User: How does a binder grip a site where greasy isoleucines lie among charged side chains, across both helices and loops? The target is the FDX-ACB domain of the phenylalanine--tRNA ligase beta subunit from Blochmanniella floridana, and the binder is an 88-residue helical minibinder.

Target: SKFPKNYRDISLIIPTHISASSVIETCKKIGIINLTEVKLIDVYTGRNIPTNFKSLTIKLTLQSKTHTLKEQEIKEIIIICTTTLKKHFNAIFR

Starting binder: QKRKSLGDRAIERMEALGIDEEDVAVSYRALMIAAVLGGKKGEKGLRKVIKAVVKKYPKQAKEIRDLFKELYEALKKEIEKMEKEENQ

This is the structural model for those sequences.
Amino acid sequence: SKFPKNYRDISLIIPTHISASSVIETCKKIGIINLTEVKLIDVYTGRNIPTNFKSLTIKLTLQSKTHTLKEQEIKEIIIICTTTLKKHFNAIFR
Amino acid sequence: QKRKSLGDRAIERMEALGIDEEDVAVSYRALMIAAVLGGKKGEKGLRKVIKAVVKKYPKQAKEIRDLFKELYEALKKEIEKMEKEENQ
Repeated sequence: SKFPKNYRDISLIIPTHISASSVIETCKKIGIINLTEVKLIDVYTGRNIPTNFKSLTIKLTLQSKTHTLKEQEIKEIIIICTTTLKKHFNAIFR
Repeated sequence: QKRKSLGDRAIERMEALGIDEEDVAVSYRALMIAAVLGGKKGEKGLRKVIKAVVKKYPKQAKEIRDLFKELYEALKKEIEKMEKEENQ
């Protein structure tokens, strides 16, 4: 595509028994238009993370084949991802 | 012949109604948001996106309402299917 990519990172807190791969695959399976890649950047356990929980940071790659994505469109894609992860895994975002 | 995904078929059907490609993408994402939310919030979202698109494409209002309701229900079914797979 000749239109620019946009990258957004989201951080979420989930129980440690939930694999990062499950989270990544759920985002991919949604089939969101213009979400071209989802990958894990970081897994953190430590200060400010409750016992039996972990923090994941994932990077979303967003791109359109027809136009430069506007900020509102990017926001909508992120909302689909975060709402789905909240429902499926009870994820907490920040 | 390759089978087309729900998303591919949805895009084609919206384009067949004369909805611009950019508006198709925005509308489909709005339908996905509504389907993910579900319940009263989902139905409110569905009504909101129908209203917005009908305003821009008034000649196709009946077809848009019928299509968007159908897509919303299909998306809800797909999301329920995903939830069952994630619980295994």

Model: It has to cover nonpolar surface without stranding polar groups. Every structure and outcome here is computed, from an assessment of the predicted interface, and none is measured. Each mutant is compared with the reference, the best design so far.

User: What does R29P do in the binder's second helix?

Model: R29 forms salt bridges with target E73 and E76, hydrogen-bonds to N34 and lies against I77 and I80. The mutant comes out behind in the prediction, with no reliable placement on the target. Proline cannot make those polar contacts and probably distorts the helix.

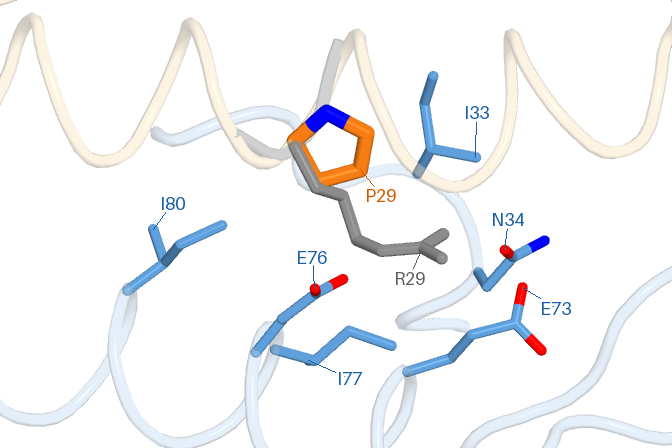
R29P overlaid on the reference pose near target N34, E73 and E76, with the old side chain gray, the new one orange and target residues blue. In every panel, a dashed line is a polar contact in that particular model; only those that persist from model to model count as bonds in the text.

User: And M82T, in the fourth helix?

Model: M82 rests against target K29, I30 and H88. Threonine is predicted to weaken binding, and the docking becomes uncertain. Its short, branched side chain likely cannot span the same patch.

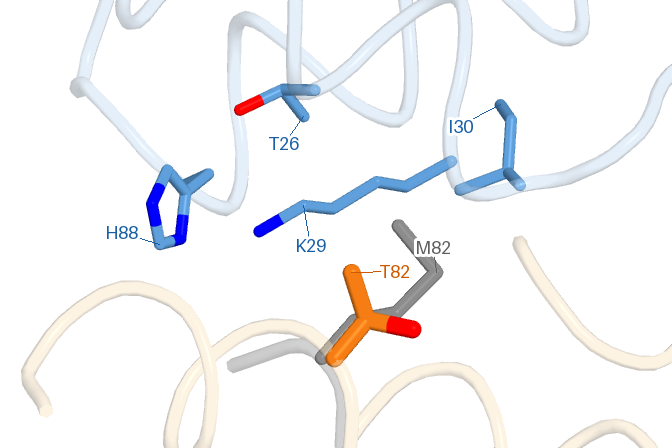
M82T beside target T26, K29, I30 and H88.

User: What about R29E together with E83P?

Model: R29 pairs with target E73 and E76, while E83, in the fourth helix, touches target H88. The modelled interface deteriorates, leaving no dependable pose. Charge repulsion and a proline-disrupted helix are both plausible, but their effects cannot be separated.

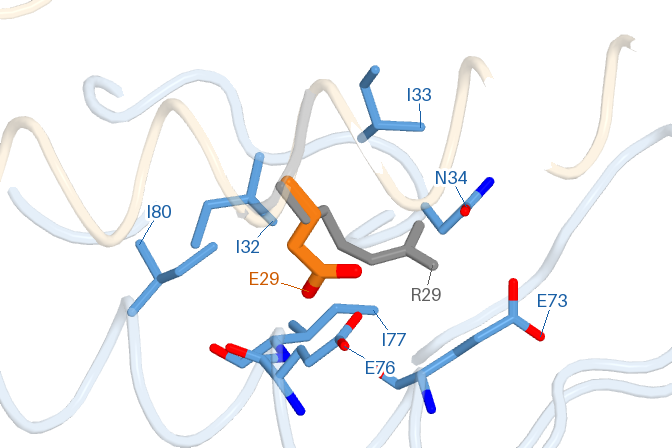
R29E overlaid on the reference pose near target N34, E73 and E76.

User: How do I11L and V36T fare as a pair?

Model: I11, in the first helix, touches target I33. V36, in the second, meets target T83 and has a backbone hydrogen bond with K87. This mutant falls behind in the prediction, and its contacts are unresolved. Either the altered shape at 11 or the added polarity at 36 could be responsible.

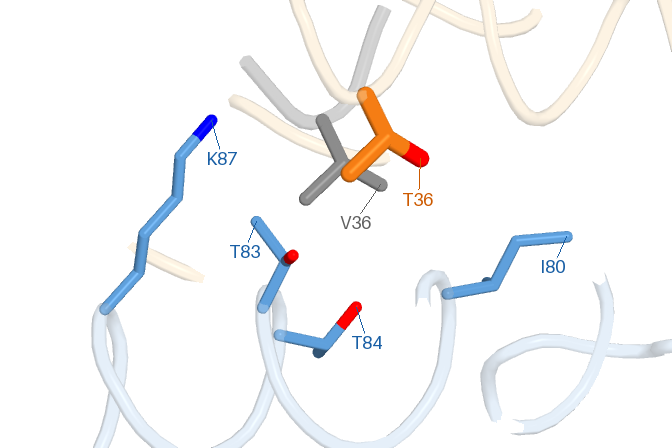
V36T beside target I80, T83, T84 and K87.

User: What happens with E86Q, near the binder's C-terminus?

Model: E86 hydrogen-bonds to target T26. Predicted binding is essentially unchanged, so the starting design remains the reference. Glutamine leans on target F89 instead, which suggests that the charge and the T26 bond are dispensable.

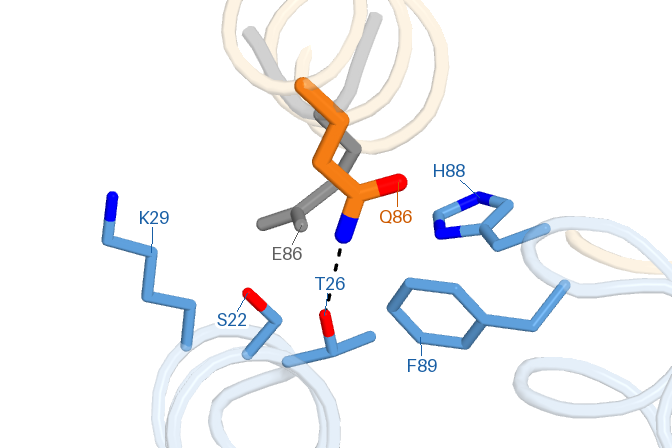
E86Q beside target T26, H88 and F89.

User: And L37A with M82A?

Model: L37, in the second helix, only grazes target T83 and K87, whereas M82 covers target K29, I30 and H88. Together the replacements are predicted to weaken binding, and no clear pose emerges. Losing methionine is the likelier cause, given M82T, though L37A may contribute.

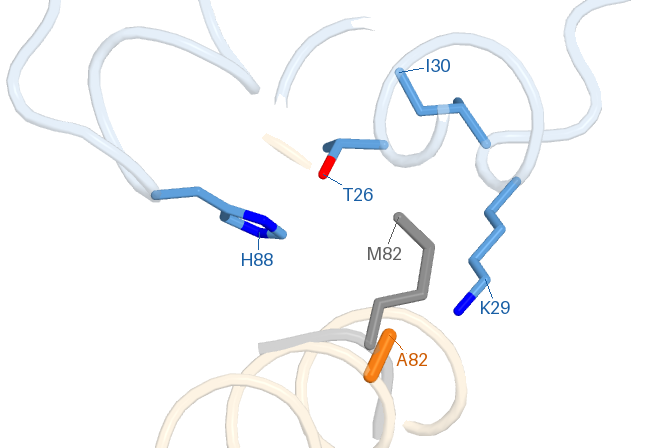
M82A overlaid on the reference pose near target K29, I30 and H88.

User: What about G7K with R29N?

Model: G7, in the first helix, has no steady target contact, and R29 holds its salt bridges to target E73 and E76. The mutant comes out far ahead in the prediction and becomes the reference. Both new side chains lie against target I33, and N29 hydrogen-bonds to that residue's backbone while touching target I80. The salt bridges go, as does the contact between binder M32 and target I32. A closer grip on the loop seems to outweigh those losses, but neither replacement can be credited alone.

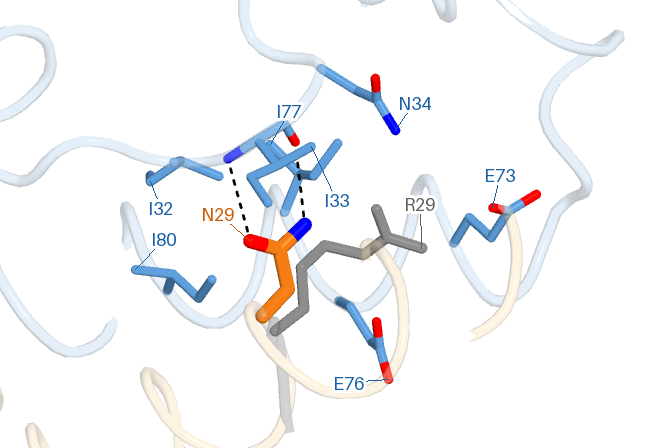
R29N beside target I33, N34, E73, E76 and I80.

User: What does E86A do on that background?

Model: Here E86 hydrogen-bonds to target T26 and H88. The modelled interface improves, and A86 is carried forward. Alanine sits against target F89, and binder I79 gains a backbone hydrogen bond with target H88. A small, helix-favoring residue may let this end settle more snugly.

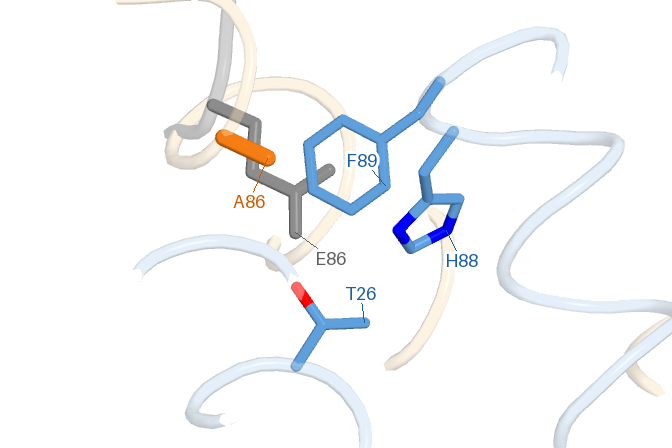
E86A beside target T26, H88 and F89.

User: And N29L?

Model: N29 bonds to the backbone of target I33 and touches I80. Leucine is predicted to weaken binding sharply, with no trustworthy pose. It is similar in size, but its side chain cannot hydrogen-bond, so the polar link probably matters.

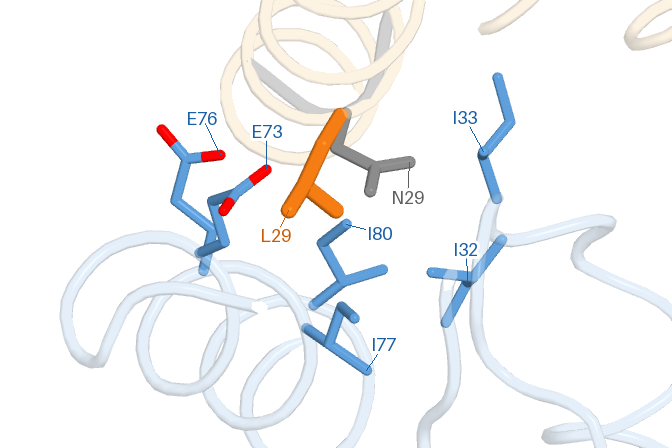
N29L overlaid on the reference pose near target I32, I33 and I80.

User: How does A25Y fare, in the second helix?

Model: A25 lies against target I33. The mutant lands far behind in the prediction and cannot be placed with confidence. The ring likely needs more room than the loop allows.

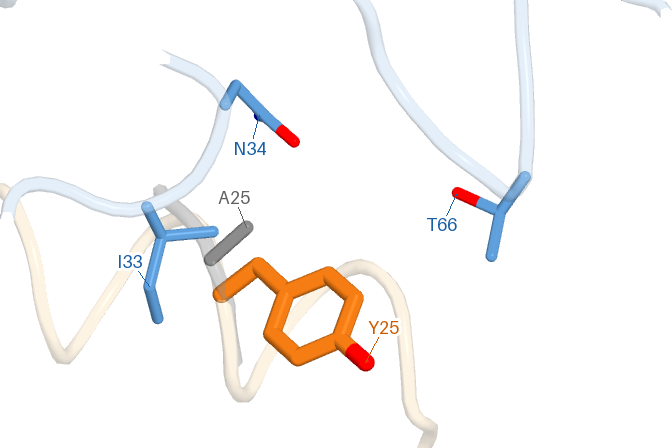
A25Y beside target I33, N34 and T66.

User: What about E83N?

Model: E83 rests on target K87 and H88. With asparagine, the modelled interface deteriorates. N83 keeps touching H88 and hydrogen-bonds to it, but leaves K87. Binder L37 gains a backbone hydrogen bond with target K87, while binder I79 loses its own with H88. These exchanges do not clearly explain the result.

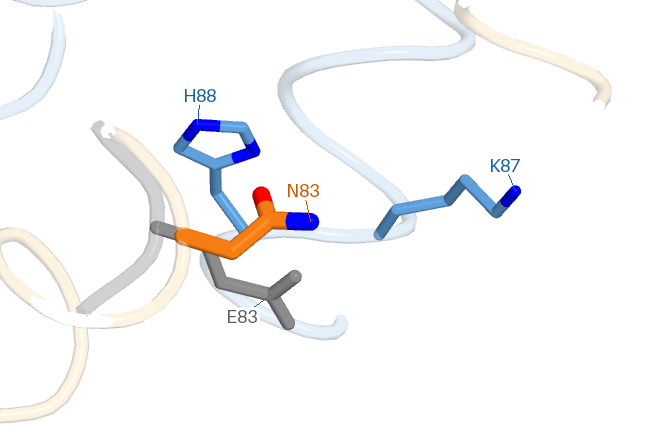
E83N beside target K87 and H88.

User: And A25V?

Model: The methyl of A25 meets target I33. Valine is predicted to weaken binding greatly. It still touches I33, and binder Y28 gains a hydrogen bond to the backbone of target G31, but binder K7 loses contact with G31 and binder E22 parts from target H67 and E73. Even modest extra bulk appears to shift the binder on the site.

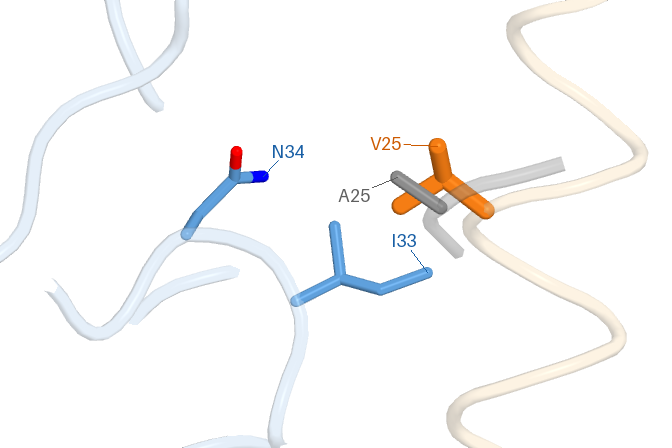
A25V beside target I33 and N34.

User: What does I79R do in the binder's fourth helix?

Model: Binder I79 has a backbone hydrogen bond with target H88. The modelled interface deteriorates badly. Arginine merely brushes target I30 and T84. Although binder A86 gains contact with H88, binder I33, V36 and M82 lose contact with target I79, T84 and T26, respectively. A long, charged side chain here may unsettle both contacting helices.

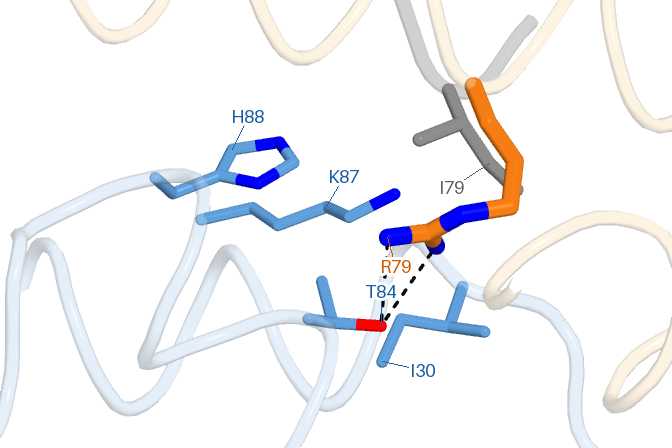
Binder I79R beside target I30, T84, K87 and H88.

User: How about A25M?

Model: The reference still has A25 against target I33. Methionine comes out far behind in the prediction, without a settled pose. Aromatic, branched and flexible replacements all fare poorly here, which points to a lack of space.

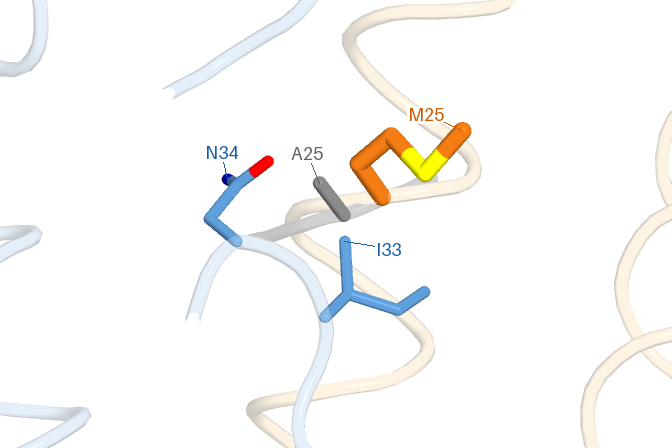
A25M beside target I33 and N34.

User: And M32I, in the second helix?

Model: M32 contacts target I30 and I80. Isoleucine is predicted to strengthen binding, and this mutant becomes the reference. It keeps both contacts and adds target I32, although binder I33 loses target I79 and binder I79 loses its bond with H88. The compact, branched shape probably fits this isoleucine cluster better.

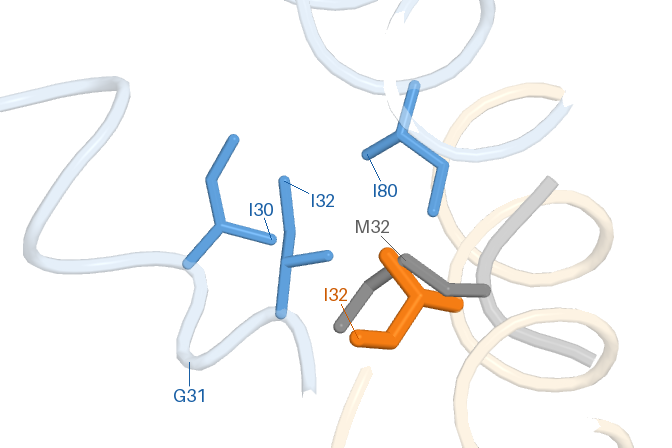
Binder M32I beside target I30, G31, I32 and I80.

User: What happens with L37E?

Model: L37 just skims target T83. The prediction comes out about level, so leucine stays. E37 makes a backbone hydrogen bond with target K87, but the position seems too peripheral for that to matter much.

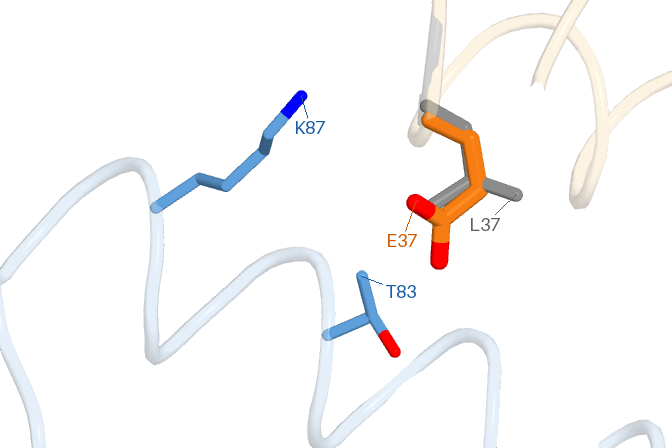
L37E beside target T83 and K87.

User: And N29D?

Model: N29 touches target I33 and I80 and bonds to the I33 backbone. The modelled interface deteriorates severely, and the binder's placement is uncertain. Aspartate keeps the shape but trades a hydrogen-bond donor for a negative charge near target E73 and E76. Taken with N29L, this suggests that the amide's ability to donate matters.

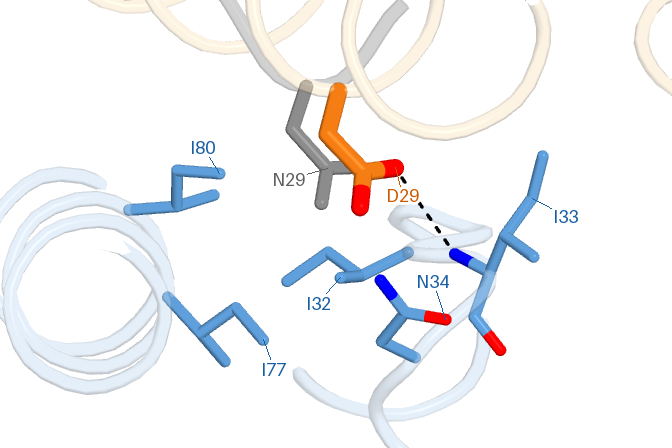
N29D overlaid on the reference pose near target I33, N34 and I80.

User: Which design is best overall?

Model: The one carrying G7K, R29N, M32I and E86A, which comes out far ahead of the start in the prediction and has a confidently modelled interface.

Its sequence: QKRKSLKDRAIERMEALGIDEEDVAVSYNALIIAAVLGGKKGEKGLRKVIKAVVKKYPKQAKEIRDLFKELYEALKKEIEKMEKEANQ

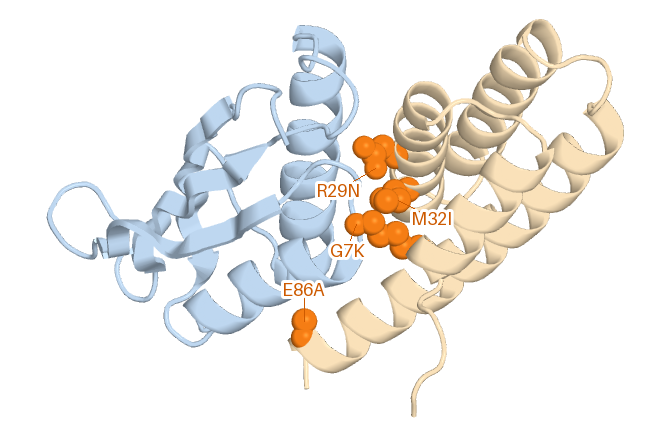
The whole final complex, with the target pale blue, the binder pale orange and the side chains that differ from the start as orange spheres.

User: So what does this target want from a binder?

Model: The predictions favor a close fit around target I33, made by binder K7, I11, A25, Y28 and N29. Position 25 does best as a small alanine, and 29 as a neutral amide that bonds to the loop backbone, though its gain is only seen together with K7.

They also favor nonpolar cover along the target's helices: isoleucine at binder 32 against target I30 and I80, and a long methionine at 82 across target K29, I30 and H88. Binder V36 and E83 hold the stretch around target K87, and alanine suits 86 beside target F89. Position 37 tolerates leucine or glutamate.

The changes to avoid in the binder, according to the models, are extra bulk at 25, leucine, proline or an acid at 29, arginine at 79, short side chains at 82 and asparagine at 83.